Antibody changes at the interface with a thioesterase domain-containing protein

Target, a thioesterase domain-containing protein from Actinomycetes: MTVTAEAIYALAPYVRTLGVRFDRIAPDRVVARLAHSAALSTTGGGLHGGAVMGLADATAAVCAALNGSPGVAPATADSTTHFLRPVTDSAIATAVPMRVSARQVVVTVEVRDASGELCAHVVQTVRLLPPGT

Starting antibody Fv: VH: QVQLVQSGAEVKKPGSSVKVSCKASGYTFTDYFMSWVRQAPGQGLEYLGYIVPYFNMPNYNEKFKGRVTITADKSTSTAYMELSSLRSEDTAVYYCARGLPVFEDTPGQDVWGQGTMVTVSS VL: DVVMTQSPLSLPVTLGQPASISCRSSQSLLDVHGETFLNWFQQRPGQSPRRLIYKVSNRASGVPDRFSGSGSGTDFTLKISRVEAEDVGVYYCMQDLETPYTFGQGTKLEIK

Modelled complex:
Amino acid sequence: MTVTAEAIYALAPYVRTLGVRFDRIAPDRVVARLAHSAALSTTGGGLHGGAVMGLADATAAVCAALNGSPGVAPATADSTTHFLRPVTDSAIATAVPMRVSARQVVVTVEVRDASGELCAHVVQTVRLLPPGT
Amino acid sequence: QVQLVQSGAEVKKPGSSVKVSCKASGYTFTDYFMSWVRQAPGQGLEYLGYIVPYFNMPNYNEKFKGRVTITADKSTSTAYMELSSLRSEDTAVYYCARGLPVFEDTPGQDVWGQGTMVTVSS
Amino acid sequence: DVVMTQSPLSLPVTLGQPASISCRSSQSLLDVHGETFLNWFQQRPGQSPRRLIYKVSNRASGVPDRFSGSGSGTDFTLKISRVEAEDVGVYYCMQDLETPYTFGQGTKLEIK
């Protein structure tokens, strides 16, 4: 079953506030976007690194939750971001599960710009908390 | 037939607690948010909060945080709202309402319980 | 909290005539994605509320097409093109952009 974007926004209002839009929500691949804006800019004019990390975190958390048992809640345990190129237009995050276990998912996220150039690479460990935790 | 049936009316003293139940039938309980709204006599609607039963994750109106607890029992398809440290201004009809769908391709039709009158008097 | 202010608070209307209810929010209900989070509810006498309109102008399932919503930003309107006897009740606007979700004071529609 695929969770609605509205359910994600209600559970994690920061995701809506940041401006993250989901293009695909499925267990094998989650795709999300974040448009550049003046409010999200860094000193060099590209998308702020914190915004890139926020996009990647949201995308990874959704991906991890979809690979857990029904009703699990994701909790980020670790995230490592390598910033490779600035994002000057739109950031497009693609999250895929790297390793799935009962209690955690390791997710890789590739953040690309509108031209398809790889701008950041993220490896994130997400714990899966049981229902009622 | 989709239905939300609430527990019966309650009369409470100030300082006590009340727990209102909302039993869902005719649909998959965990596929929807469950909201709680109250209405004081002759007054408008006031939002208390919601729960996402699939994730067991409540969200509360800060006005009531610390006094309100919203829970869900998946095995009985029942949501609960408990309000503590009751005051006379908590006298109201309390409604449960089925909210947003959690999953794609799930019907989004609004469904409300019949309401539960809670009277707080000394 | 986002304050929702309705006018009028009391609305006597002749059967078959149009009715219009205004709602103003203390801040914009437009999110960063271009969606506007304004709803209208109806509460008939002695009944639970029901949603009429969501996201400004979308009728909920089973709501007659004589009900319509419009507006943007902070100013919104509910219109009933031809009031029927069953439309008697209280109408509430409600925002669901920011928690806590908040309602207007209500507009009591009566047949005169």

The heavy chain covers the target's N-terminus (Met1 to Thr4), its helical Ala7, Ala10 and Leu11, and its Pro70–Gly71 loop. The light chain meets target Glu6, Tyr9, Arg16 and Gly19 to Arg21. Antibody residues are marked heavy or light, and numbering is sequential along each chain. Each mutant is built from and compared with the parent, the best design so far. All structures and outcomes are computed, not measured.

1. Light Asp31 forms a salt bridge with target Arg16, and light His33 hydrogen-bonds to target Tyr9 and the Val20 backbone. Does a mutant with light D31K and H33F gain or lose affinity?

Prediction: It loses a great deal. No reliable binding pose emerges. Placing lysine beside arginine plausibly turns attraction into repulsion, though the two changes are not separated.

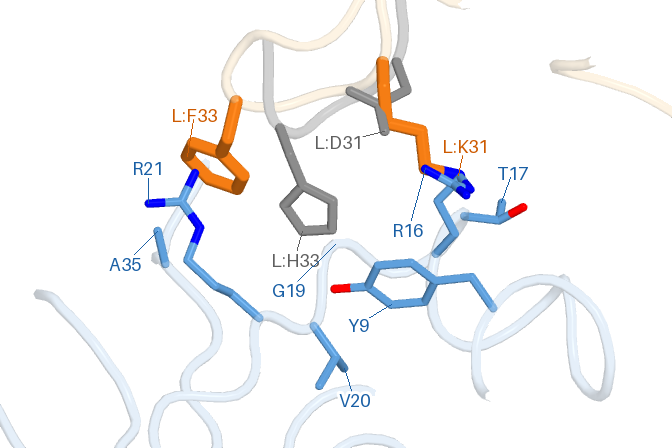
Light D31K and H33F laid onto the parent's pose near target Tyr9 and Arg16, with old side chains gray, new ones orange and target residues blue. These views use one predicted model apiece and draw its polar contacts as dashes; the text follows the consensus of the predictions, so the two can differ.

2. Heavy Val102 bonds backbone to backbone with target Thr4, and light Asp31 pairs with target Arg16. Do heavy V102T and light D31R leave binding unchanged?

Prediction: No, binding goes down. Heavy Thr102 keeps the backbone bond, while light Arg31 reaches target Tyr9 and Arg21 but lies near Arg16. The pose shifts, losing contacts with target Ala10 and Leu11. Charge repulsion is a likely contributor.

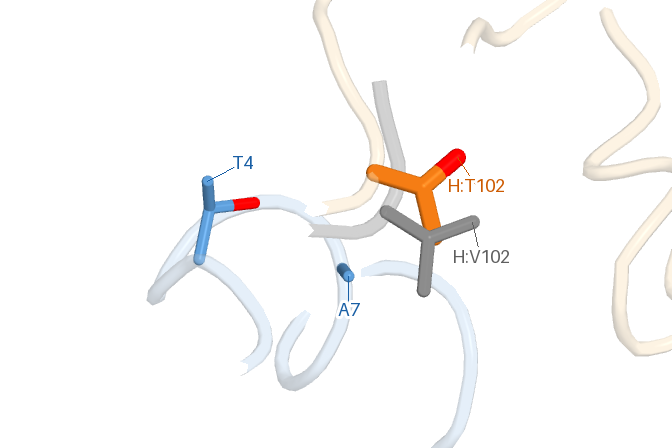
Heavy V102T beside target Thr4 and Ala7.

3. Heavy Pro58 has no steady target contact, while light His33 lies against target Tyr9, Gly19 and Arg21. Would the antibody bind better or worse after heavy P58K and light H33F?

Prediction: Better, and both changes pass into the new parent. Light Phe33 gives up histidine's hydrogen bonds but spreads across target Tyr9, Arg16, Gly19, Val20 and Arg21. The larger ring may suit this patch, although heavy Lys58, still without steady contact, could help indirectly.

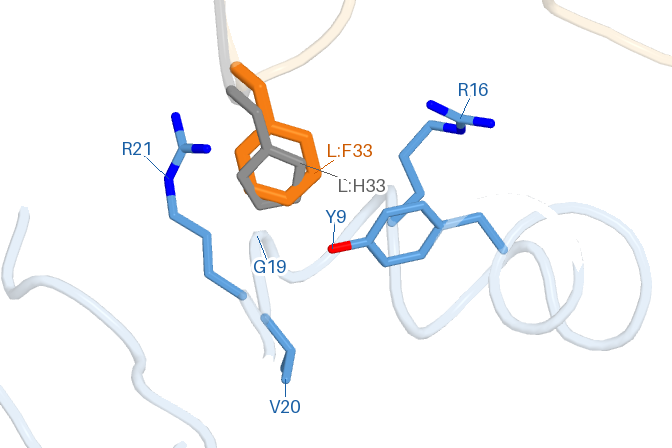
Light H33F among target Tyr9, Arg16, Gly19, Val20 and Arg21.

4. Heavy Phe103 rests against target Met1, Thr2 and Val3. Would heavy F103Q strengthen the antibody's grip?

Prediction: No, it weakens the grip sharply. The antibody cannot be placed with confidence. Polar glutamine is probably a poor replacement for a ring beside nonpolar methionine and valine.

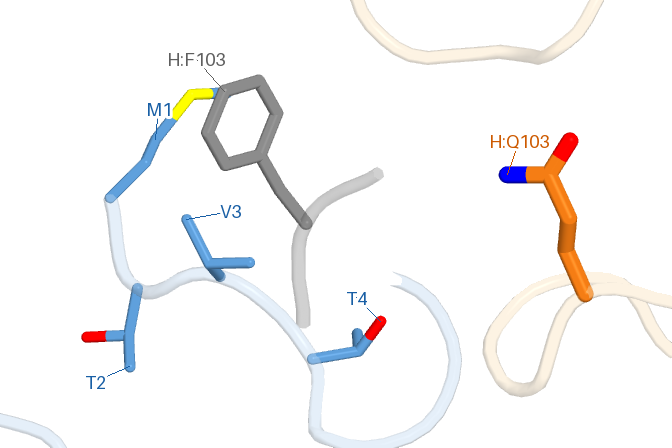
Heavy F103Q laid onto the parent's pose beside target Met1 to Thr4.

5. Heavy Phe33 touches target Ala10 and Leu11, and the heavy Val102 backbone bonds to target Thr4. Is affinity gained or lost with heavy F33Y and V102H?

Prediction: Much is lost, and the bound arrangement is uncertain. A hydroxyl may be unwelcome on the nonpolar helix face, or histidine may disturb the backbone pairing.

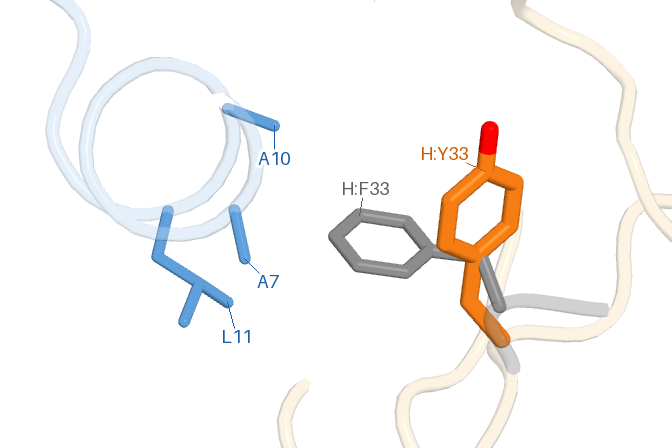
Heavy F33Y laid onto the parent's pose near target Ala7, Ala10 and Leu11.

6. Heavy Leu100 leans on target Glu6. Does heavy L100T leave binding unchanged?

Prediction: Yes, about unchanged, and the parent is kept. Heavy Thr100 makes no steady target contact, while light Lys55 gains a salt bridge to target Glu6. The leucine contact may be worth little, or the bridge may offset its loss.

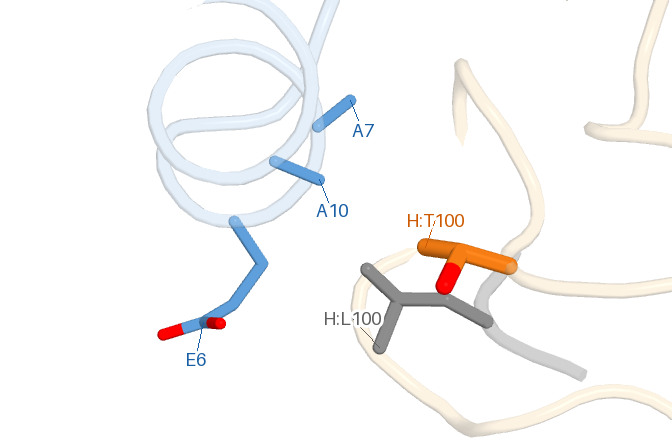
Heavy L100T near target Glu6, Ala7 and Ala10.

7. Heavy Val102 holds target Thr4 through the backbone, and heavy Glu104 only grazes that residue. Would binding be better or worse after heavy V102H and E104Q?

Prediction: Far worse, with no dependable pose. Both mutants carrying heavy V102H fare badly, which casts suspicion on histidine there, but neither tests it alone.

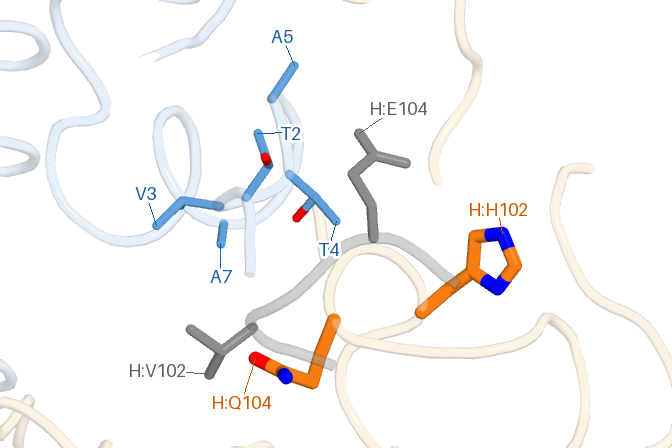
Heavy V102H and E104Q laid onto the parent's pose near target Thr2, Val3 and Thr4.

8. Light Phe37 lies against target Arg16. Would light F37Q tighten the hold on the target?

Prediction: No, it loosens the hold greatly. Light Gln37 scarcely reaches target Arg16, and light Asp31 also loses its packing there. An aromatic face can attract arginine's flat, charged end, support that glutamine probably cannot supply.

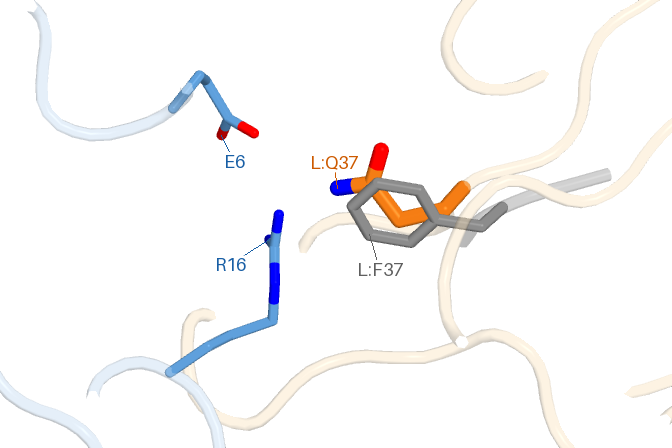
Light F37Q with target Glu6 and Arg16.

9. Heavy Phe55 contacts target Leu11 and Gly71, and heavy Phe103 covers target Met1 to Val3. Does the mutant with heavy F55K and F103L gain or lose affinity?

Prediction: It loses heavily, and no convincing complex forms. Lysine brings charge to a nonpolar patch, and leucine offers less surface than phenylalanine. Either could be responsible.

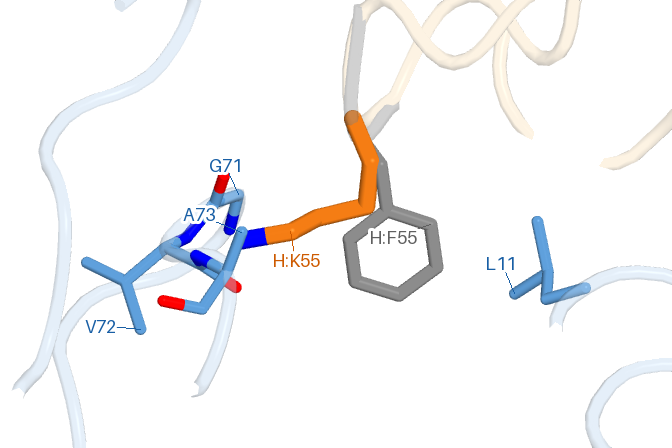
Heavy F55K laid onto the parent's pose near target Leu11 and Gly71.

10. Light Phe33 spans target Tyr9, Arg16 and Gly19 to Arg21. Does light F33I leave binding as it is?

Prediction: No, binding falls steeply. Light Ile33 keeps most of these neighbors and adds a backbone hydrogen bond to target Arg21, but loses target Val20. Heavy Phe33 and heavy Val52 also come away from target Leu11. A flat ring seems to matter here beyond hydrophobicity alone.

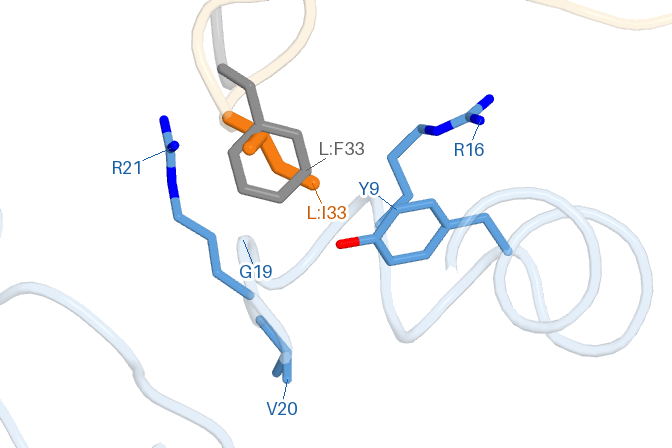
Light F33I among target Tyr9, Arg16, Val20 and Arg21.

11. Light Asp31 pairs with target Arg16, and light Phe33 covers the patch around target Tyr9. Would the antibody bind better or worse after light D31Y and F33Y?

Prediction: Much worse. Its position on the target is unresolved. Removing the acid rules out that salt bridge, and the tyrosines may also crowd the site.

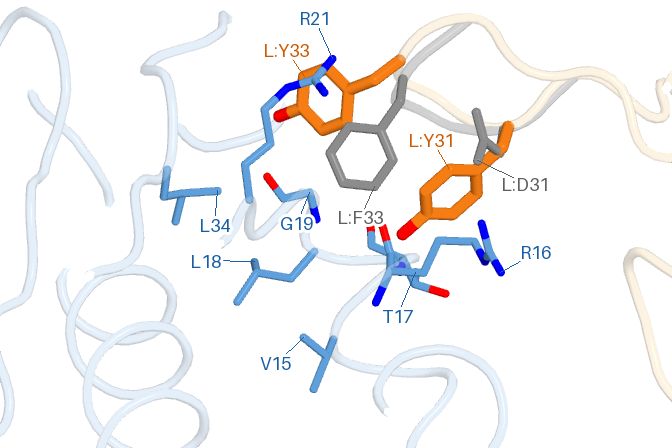
Light D31Y and F33Y laid onto the parent's pose near target Arg16, Gly19 and Arg21.

12. Heavy Tyr54 sits on target Pro70 and Gly71, and light Phe33 on the patch around target Tyr9. Would heavy Y54N and light F33Y strengthen the grip?

Prediction: No, they weaken it severely, leaving no trustworthy pose. The cost could come from losing a ring against proline, from adding a hydroxyl to the light-chain ring, or from both.

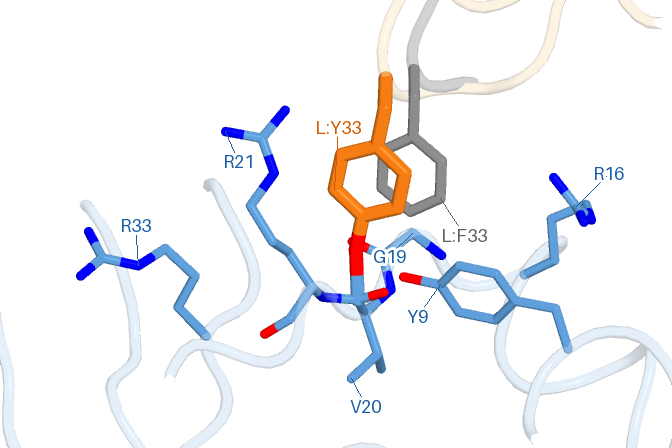
Light F33Y near target Tyr9, Arg16 and Arg21.

13. Light Phe33 contacts target Arg16 and Arg21 among others, while light Leu97 just brushes target Arg16. Is affinity gained or lost with light F33K and L97E?

Prediction: It is lost by a wide margin, and no clear binding mode appears. Lysine between two arginines is probably unfavorable, and any effect of the glutamate cannot be read separately.

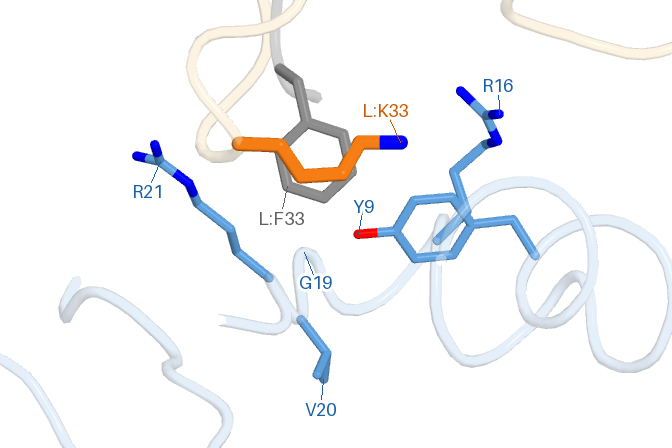
Light F33K with target Tyr9, Arg16 and Arg21.

14. Heavy Phe103 lies along target Met1, Thr2 and Val3. Does heavy F103Y leave binding unchanged?

Prediction: No, binding drops a long way. Heavy Tyr103 keeps target Met1 and Val3 but loses Thr2, and packing thins at target Glu6, Leu11 and Arg16. The hydroxyl may nudge the antibody out of place, though the contacts only partly explain so large a loss.

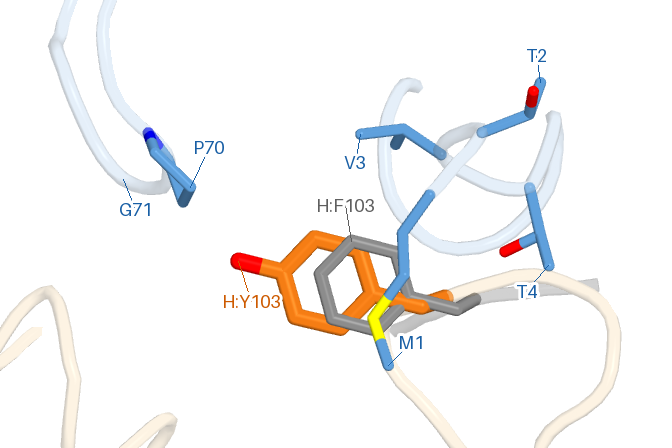
Heavy F103Y near target Met1 to Thr4, Pro70 and Gly71.

15. Heavy Tyr54 touches target Pro70 and Gly71, and heavy Leu100 touches target Glu6. Would binding be better or worse after heavy Y54F and L100G?

Prediction: Far worse, with no settled placement. Phenylalanine preserves the ring, so a loop loosened by glycine is a plausible cause, but the missing hydroxyl cannot be excluded.

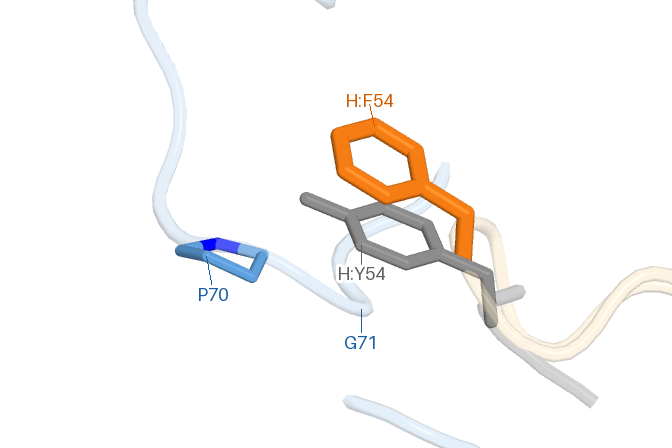
Heavy Y54F beside target Pro70 and Gly71.

16. Heavy Glu104 makes only glancing contact with target Thr4. Would heavy E104N strengthen the antibody's hold?

Prediction: Yes, it strengthens binding, and this mutant becomes the parent. Heavy Asn104 hydrogen-bonds to the target Thr2 backbone through both its backbone and its side chain. Light Lys55 gains a salt bridge to target Glu6, and light Val32 and Leu97 close on target Arg16, although heavy Val102 loses a bond to target Thr4. The short, neutral amide probably helps by donating a hydrogen bond, which glutamate's charged side chain cannot do.

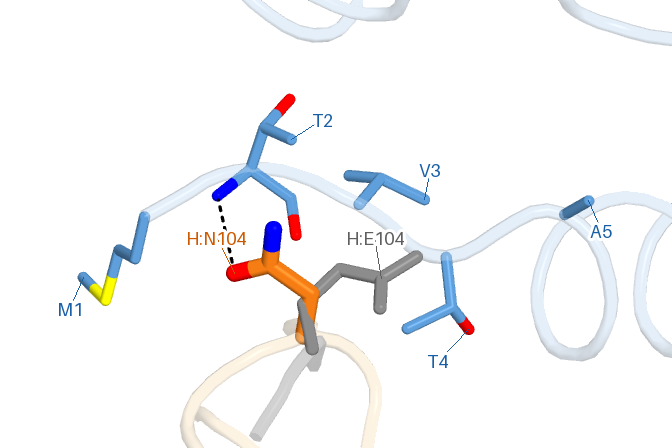
Heavy E104N beside target Met1 to Ala5.

17. Heavy Leu100 now rests on target Glu6 and Ala7. Does the heavy L100G mutant gain or lose affinity?

Prediction: It loses a great deal, and the complex is poorly defined. Since threonine is tolerated in the earlier parent without steady contact, glycine's flexibility is a likelier cause than lost packing alone.

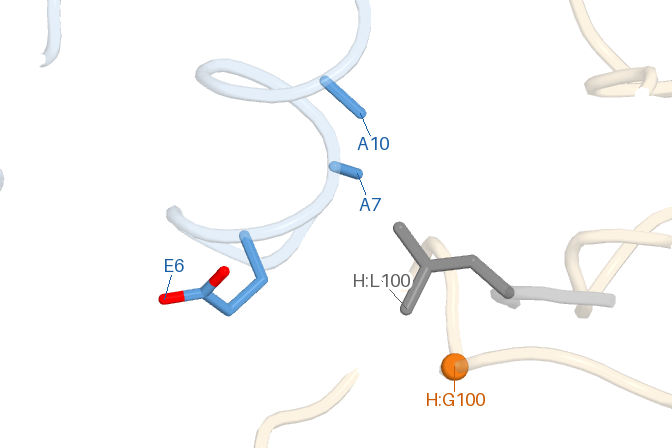
Heavy L100G near target Glu6, Ala7 and Ala10.

The best design carries heavy P58K, heavy E104N and light H33F. Its interface is modelled with confidence, and it is predicted to bind far better than the starting antibody.

Final sequence: VH: QVQLVQSGAEVKKPGSSVKVSCKASGYTFTDYFMSWVRQAPGQGLEYLGYIVPYFNMKNYNEKFKGRVTITADKSTSTAYMELSSLRSEDTAVYYCARGLPVFNDTPGQDVWGQGTMVTVSS VL: DVVMTQSPLSLPVTLGQPASISCRSSQSLLDVFGETFLNWFQQRPGQSPRRLIYKVSNRASGVPDRFSGSGSGTDFTLKISRVEAEDVGVYYCMQDLETPYTFGQGTKLEIK

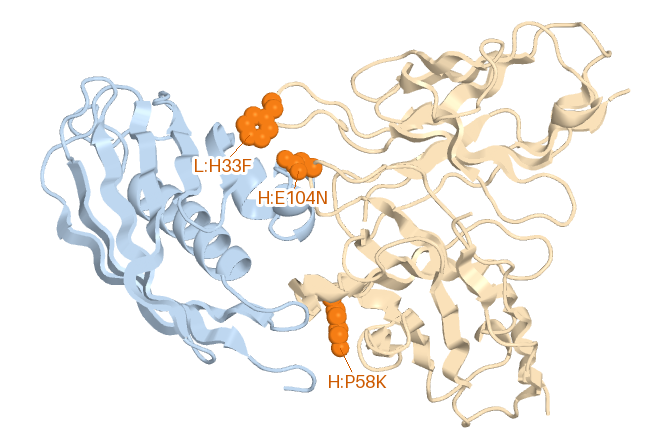
The final complex, with the target pale blue, the antibody pale orange and side chains that differ from the start as orange spheres.

At the target's N-terminus, the predictions favor heavy Phe103 against target Met1 to Val3, flanked by heavy Val102 and heavy Asn104 bonding to the target backbone. Glutamine or tyrosine at heavy 103 is strongly disfavored. Heavy 100 accepts leucine or threonine, but not glycine.

Around target Arg16, they favor an acid and flat rings: light Asp31, light Phe33 and light Phe37. Isoleucine at light 33 and glutamine at light 37 are each costly. Nearby, light Lys55 pairs with target Glu6.

The modelled interface also keeps nonpolar heavy Phe33, Val52 and Met57 over target Leu11, heavy Phe55 against target Val3 and Ala65, and heavy Tyr54 on target Pro70. Paired changes give less certain evidence, but their predictions argue against positive charge at light 31, light 33 or heavy 55, histidine at heavy 102, and tyrosine at position 33 of either antibody chain.